# Side-chain changes in a minibinder against an actinomycete N-acetyltransferase

An arginine on a proline-rich loop marks the site considered here on an N-acetyltransferase from Actinomycetes. Nonpolar side chains, a lysine and another arginine lie nearby. All structures and binding effects below come from computation, not from measurement.

Target sequence: MAQYTDKNGTAVTVDHDDALTAFVVRDEHGEYAGKSEFRDRDDARIFFHTEVDDRFGGRGLGTALVRGAVEATRAEGITVVPICPMVKAFLEKNDDEFTGAWRRPSPDDLAWIRGGGGN

Starting binder, 65 residues: DPVEEFEELSDDLMDAYYAGDREAFERFADEGRRFIRENRDADREIAEEMEELIDIIYYLFDRLN

Folding the sequences together gives this model.
Amino acid sequence: MAQYTDKNGTAVTVDHDDALTAFVVRDEHGEYAGKSEFRDRDDARIFFHTEVDDRFGGRGLGTALVRGAVEATRAEGITVVPICPMVKAFLEKNDDEFTGAWRRPSPDDLAWIRGGGGN
Amino acid sequence: DPVEEFEELSDDLMDAYYAGDREAFERFADEGRRFIRENRDADREIAEEMEELIDIIYYLFDRLN
Repeated sequence: MAQYTDKNGTAVTVDHDDALTAFVVRDEHGEYAGKSEFRDRDDARIFFHTEVDDRFGGRGLGTALVRGAVEATRAEGITVVPICPMVKAFLEKNDDEFTGAWRRPSPDDLAWIRGGGGN
Repeated sequence: DPVEEFEELSDDLMDAYYAGDREAFERFADEGRRFIRENRDADREIAEEMEELIDIIYYLFDRLN
């Protein structure tokens, strides 16, 4: 369990949820606020869907979620591969911090995710 | 070089998707369809890969809506 902050400084958590194959952000009360779904392939974690519940819009929880997901993935030694635009934008904005930790998806990665990503 | 052209188009298509720019995507998809026509006789596999790539990125756009 990792603690992050929303854009107002309020504590939120980002956790790896094995059942959802996703990282989940929860608010200060532990309520589900959003997820970033992935599938692992070789040494890569491919993020293909990121959402934040409309009830939590405008708080910066998407940024917190993505940072938590990327930091946890890097800590595991797994390369981040962003199909999700939000994950891609975060990595580009913070590329100096995450140099060498991510790469663009290949056409083969895209086809694999469309085909179910190992499911 | 068809492989180099494929890679450049792939990047252009994905960049349009990341930007949420459907109009740019459609323009690059038109270029992709031209690539398909130009290569299908000489390299059916690379032409089929481009066709599939265009379809996948349409699928990705739908998930963002």

Binder helix 1 initially pairs D11 and D15 with the loop arginine, target R104, while Y17 and Y18 hydrogen-bond to the target backbone. Helix 3 lies against target F48, I83, P85, L110, A111 and R114. Every mutation is in the binder, and each mutant is built on and compared with the running best, at first the starting design.

## 1. Y18->D + I56->S + Y59->W + L60->F

This mutant is predicted to be a compromised binder and is dropped. D18 gives up the tyrosine's hydrogen bond to the target P82 backbone and forms a salt bridge with target R104. The pose shifts, and binder D11 and D15 lose their bridges to that arginine. S56 keeps only L110 of its target partners, W59 stays against R114, and F60 reaches further. No single mutation can be blamed.

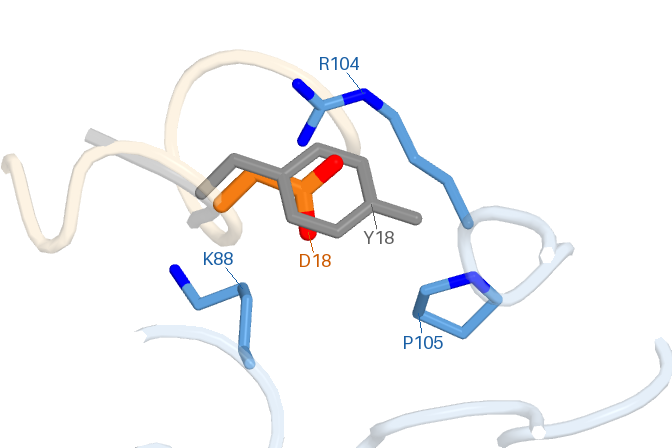
Y18->D near target K88, R104 and P105, with the old binder laid onto the new pose, the old side chain gray, the new one orange and target residues blue. Here and below, any dashes link polar atoms that lie close in one sampled model; the discussion ignores those that don't recur across predictions.

## 2. L53->F

Modelled with L53->F, the binder binds more weakly than the running best. The helix 3 leucine only grazes target P107 and L110. Phenylalanine rests against both, but binder M14 loses L110, suggesting that the ring crowds a neighbour.

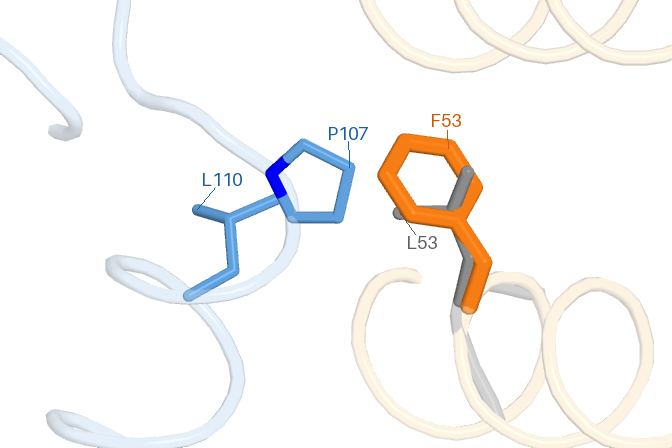
L53->F beside target P107 and L110.

## 3. S10->I + Y17->M + Y18->E + I56->D

With these mutations, predicted association deteriorates sharply. No reliable pose emerges, so the new contacts are unknown. Removing the tyrosines that bonded to the target backbone at P82 and I83 may contribute, but the mutations cannot be separated.

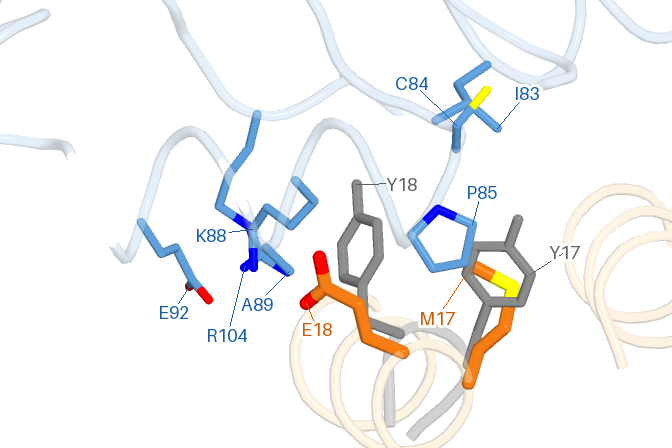
Y18->E and Y17->M laid onto the earlier design's pose, near target I83, P85, K88 and R104.

## 4. I56->D

Predicted binding under I56->D alone is improved, and the mutant becomes the running best. The helix 3 isoleucine lay against target L110, A111 and R114. Aspartate still touches L110 and A111, hydrogen-bonds to the A111 backbone and forms a salt bridge with R114. Binder L53 and I57 also settle against target P107 and L110, respectively. A carboxylate probably suits this cationic edge better than a hydrocarbon does.

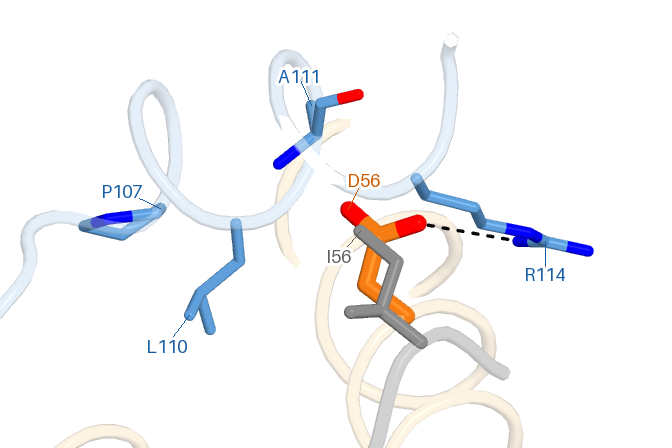
I56->D among target P107, L110, A111 and R114.

## 5. I57->R

Mutant I57->R behaves in the model as a severely compromised binder, with no dependable pose. The helix 3 isoleucine touched target L110, and a long, charged side chain is probably hard to accommodate against that nonpolar surface.

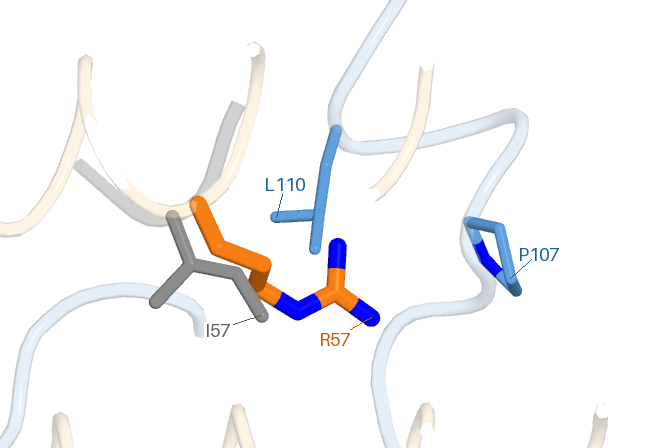
I57->R near target P107 and L110.

## 6. Y18->K

With Y18->K, the binder is expected to bind far more weakly than the running best, and it cannot be placed with confidence. The tyrosine bonded to the target P82 backbone and lay against P85 and K88. Lysine would put positive charge near target K88 and R104, a plausible source of repulsion.

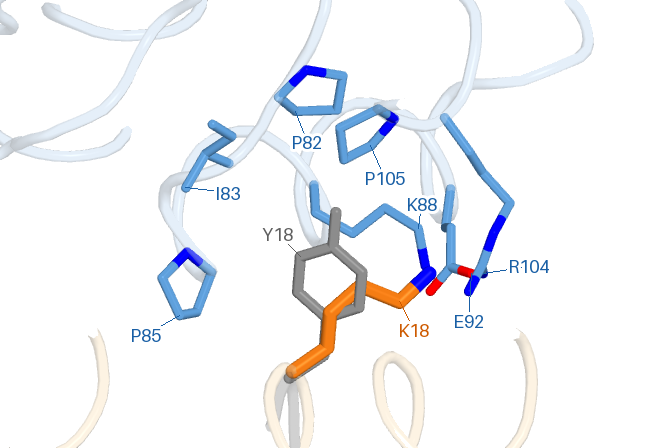
Y18->K laid onto the earlier design's pose, near target P82, P85, K88 and R104.

## 7. L64->F

With L64->F, modelled association improves, and the mutation is kept. In the running best, this leucine at the end of helix 3 only brushes target F48 and H49. Phenylalanine packs against both rings. That fit apparently outweighs the loss of the hydrogen bond from binder Y17 to the target I83 backbone.

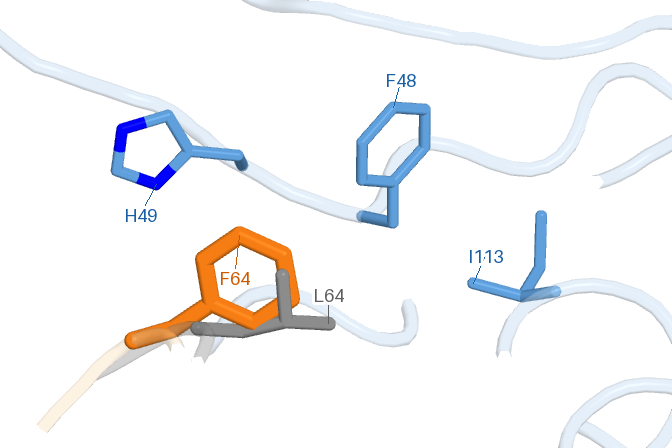
L64->F beside target F48, H49 and I113.

## 8. L60->F

Predicted binding under L60->F is preserved, and the running best stays unchanged. Leucine touches target I83, whereas phenylalanine also reaches L110, I113 and R114, and the binder's Y17 hydrogen bond returns. The ring fits, but the contacts do not explain why it brings no clear gain.

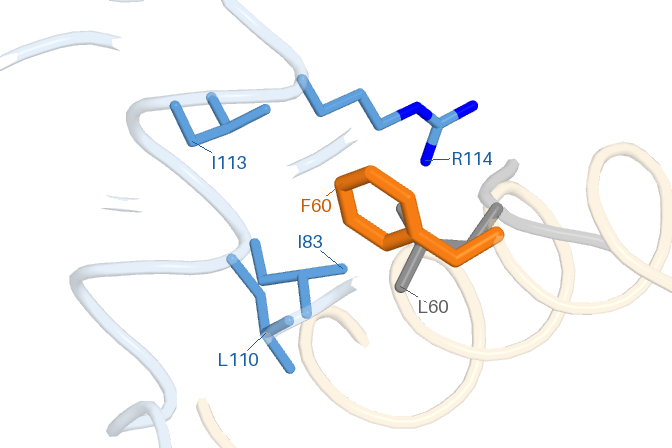
L60->F among target I83, L110, I113 and R114.

## 9. Y59->W

Mutant Y59->W is computed to be an improved binder and is carried forward. Tryptophan keeps the tyrosine's contact with target R114 and extends to I113, although binder D56 loses its packing against A111. The broader indole probably covers this end of the target helix more fully.

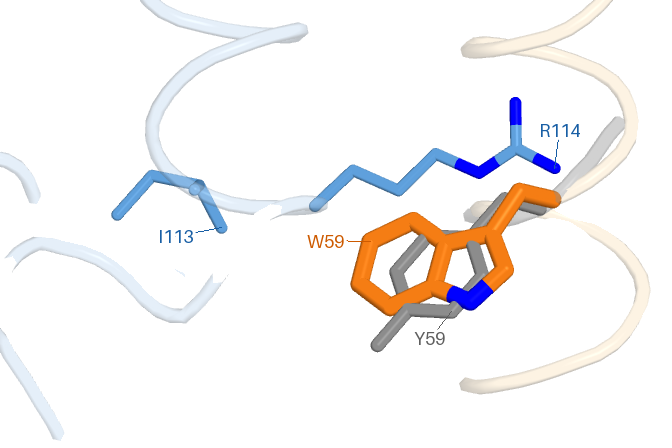
Y59->W beside target I113 and R114.

## 10. F6->Y

The F6->Y binder is predicted to bind far more weakly than the running best. Either ring on helix 1 meets target P107. Elsewhere, binder W59 loses target I113 and D11 loses packing against R104, while Y17 and L60 gain contacts. The added hydroxyl may be poorly accommodated, but the contacts do not account for so large a drop.

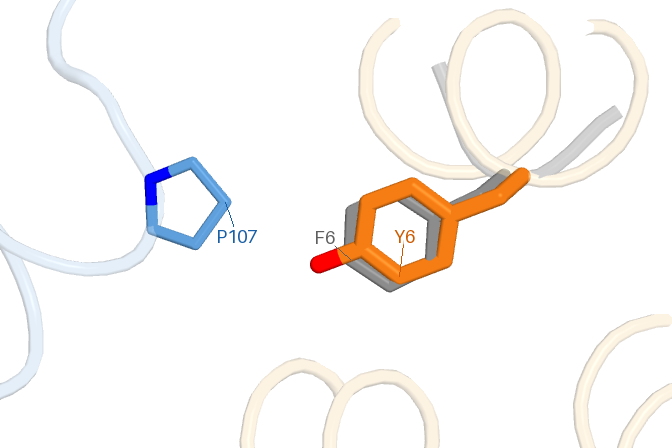
F6->Y beside target P107.

## 11. S10->A + Y18->M + L53->V + D55->K

With this set, computed association deteriorates greatly, leaving no credible pose. Methionine cannot reproduce the tyrosine hydroxyl's hydrogen bonding, valine shortens a side chain that met target P107, and lysine brings positive charge toward target R114. Any of these could contribute.

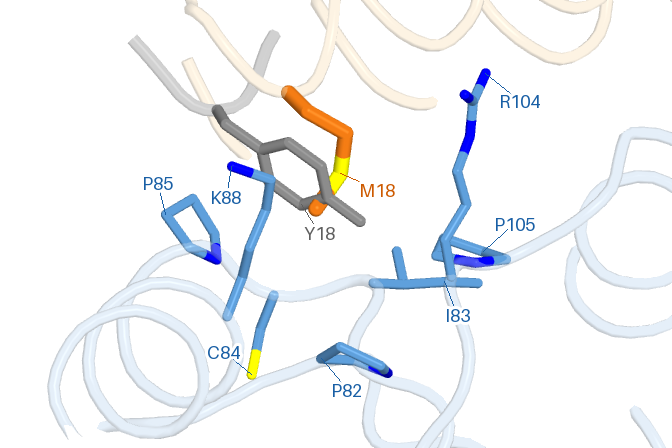
Y18->M near target P82, I83, P85, K88 and R104.

## 12. M14->I + Y18->Q + L60->F + N65->M

Predicted binding under this combination is improved, and all four mutations enter the running best. I14 keeps target L110 and adds P105. Q18 gives up the ring's packing against target I83 and P85, but retains the P82 backbone hydrogen bond and forms another with K88. F60 spans target I83, L110 and I113, and M65 meets P85, where asparagine had no stable partner.

Binder D15 also gains a salt bridge to target K88, while Y17 loses P85 and W59 loses I113. L60->F was neutral alone in an earlier background, so the gain probably involves the other mutations, though none is isolated.

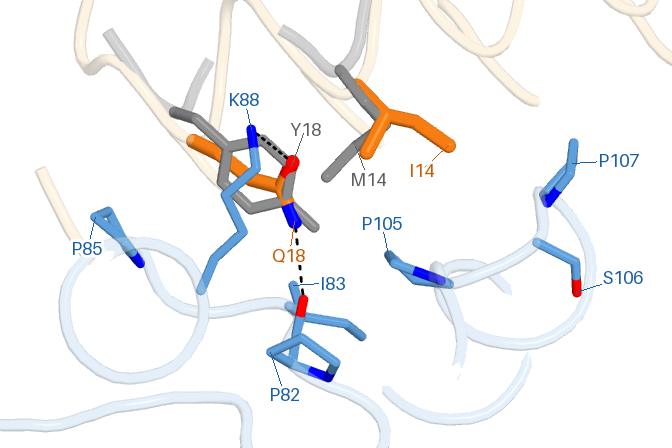
Y18->Q and M14->I near target P82, P85, K88, P105 and P107.

## 13. D15->K

Mutant D15->K is modelled as equivalent to the running best and is not adopted. Lysine forfeits the salt bridges to target K88 and R104 and sits close to the like-charged R104. The contacts would suggest a penalty. Perhaps these bridges are exposed to water and worth little.

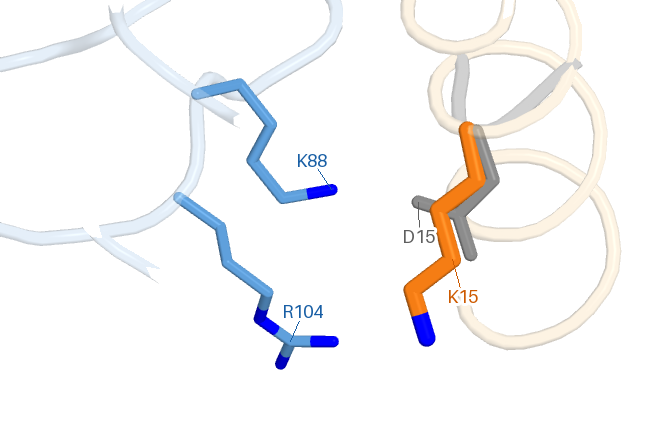
D15->K near target K88 and R104.

## 14. D1->S + Y17->P + I46->V + L53->V

This binder is expected to bind far more weakly than the running best. Binder positions 1 and 46 make no lasting target contact before or after, and V53 still meets target P107. P17 loses the tyrosine's contact with target I83. Proline may also distort helix 1, although it is not tested alone.

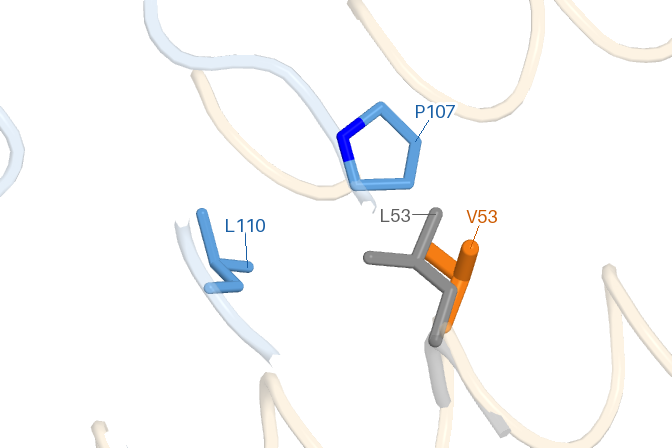
L53->V beside target P107 and L110.

## 15. D11->R + D15->W + I57->W + F64->H

With these mutations, predicted association is much poorer. The salt bridges from helix 1 disappear, and R11 places like charge beside target R104. W57 reaches target I83 as well as L110, while binder I14 loses P105 and L110, possibly through crowding. H64 hydrogen-bonds to target H49 but leaves F48. The damage may be shared.

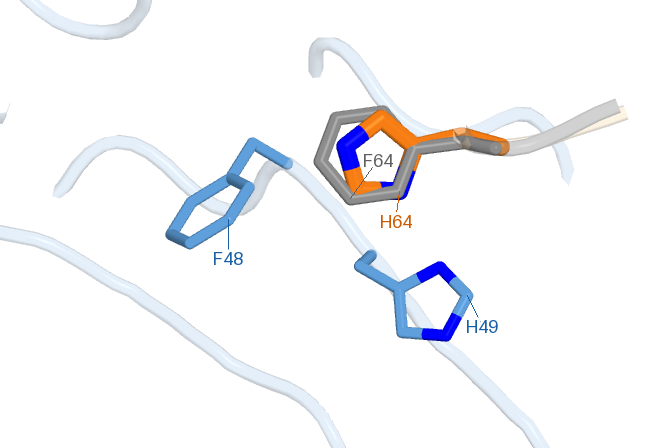
F64->H beside target F48 and H49.

## 16. D11->Q + Q18->N + E52->I + F64->I

Modelled binding under this set is severely impaired, and no trustworthy pose is found. Q11 lacks the charge that paired with target R104, and I64 lacks the ring that met target F48 and H49. N18 may be too short to span target P82 and K88, while E52 had only skimmed target A111. The individual effects are unresolved.

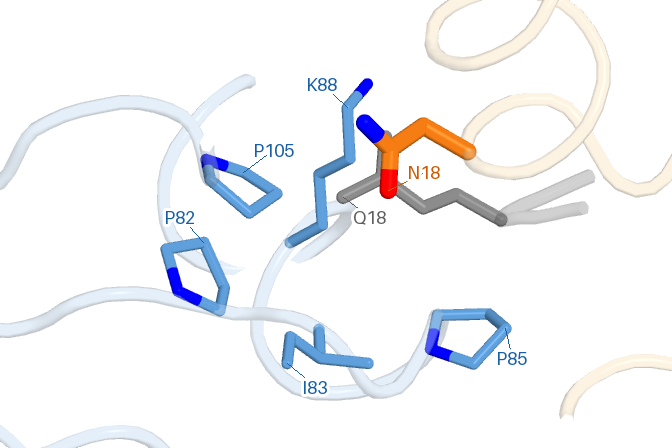
Q18->N near target P82, I83, P85 and K88.

## 17. D55->Q

Mutant D55->Q is predicted to match the running best, which is retained. Both side chains make only glancing contact with target R114, so charge at this helix 3 position seems to matter little.

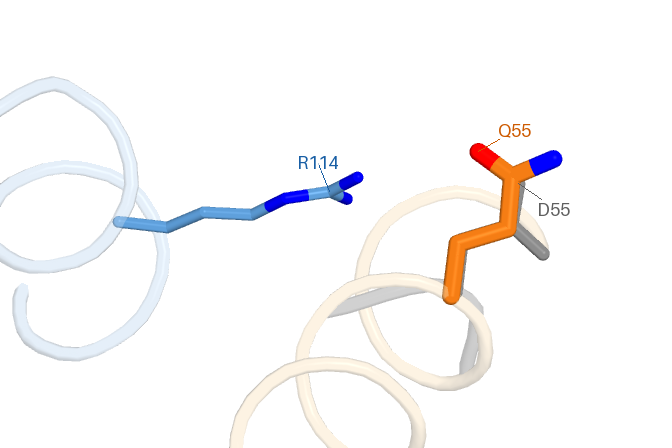
D55->Q near target R114.

## Final design and target preferences

The best design overall is mutant 12, carrying M14->I + Y18->Q + I56->D + Y59->W + L60->F + L64->F + N65->M. It has a confidently modelled interface and is predicted to bind far better than the starting design.

Final sequence: DPVEEFEELSDDLIDAYQAGDREAFERFADEGRRFIRENRDADREIAEEMEELIDDIYWFFDRFM

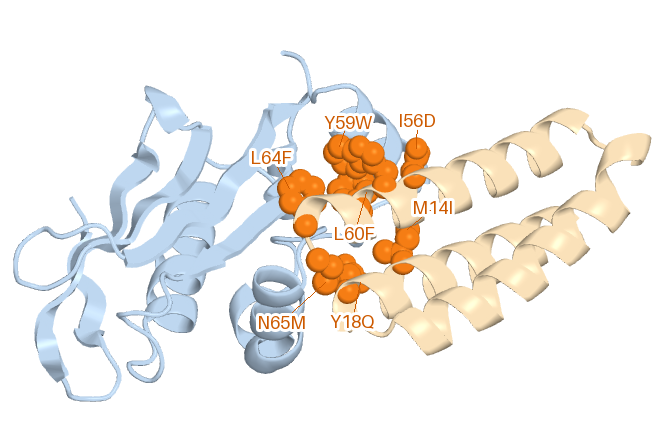
The final complex, with the target pale blue, the binder pale orange and side chains that differ from the start as orange spheres.

The predictions most clearly favor three helix 3 features, each tested alone: aspartate at 56 to pair with target R114, tryptophan at 59 against that same arginine, and phenylalanine at 64 against target F48 and H49. They also favor nonpolar cover for target I83, P107 and L110, supplied by binder F6, I14, Y17, L53, I57 and F60.

At binder position 18, they favor an uncharged side chain long enough to hydrogen-bond to the target P82 backbone, such as tyrosine or glutamine. The acid at 11 facing target R104 is prudent to keep, although it is changed only in combinations. Positions 15 and 55 tolerate the substitutions tried there singly.

The predictions disfavor lysine at 18, arginine at 57, phenylalanine at 53 and tyrosine at 6, and, less certainly, proline within helix 1. Added bulk seems most useful where it reaches open target surface without displacing a neighbour.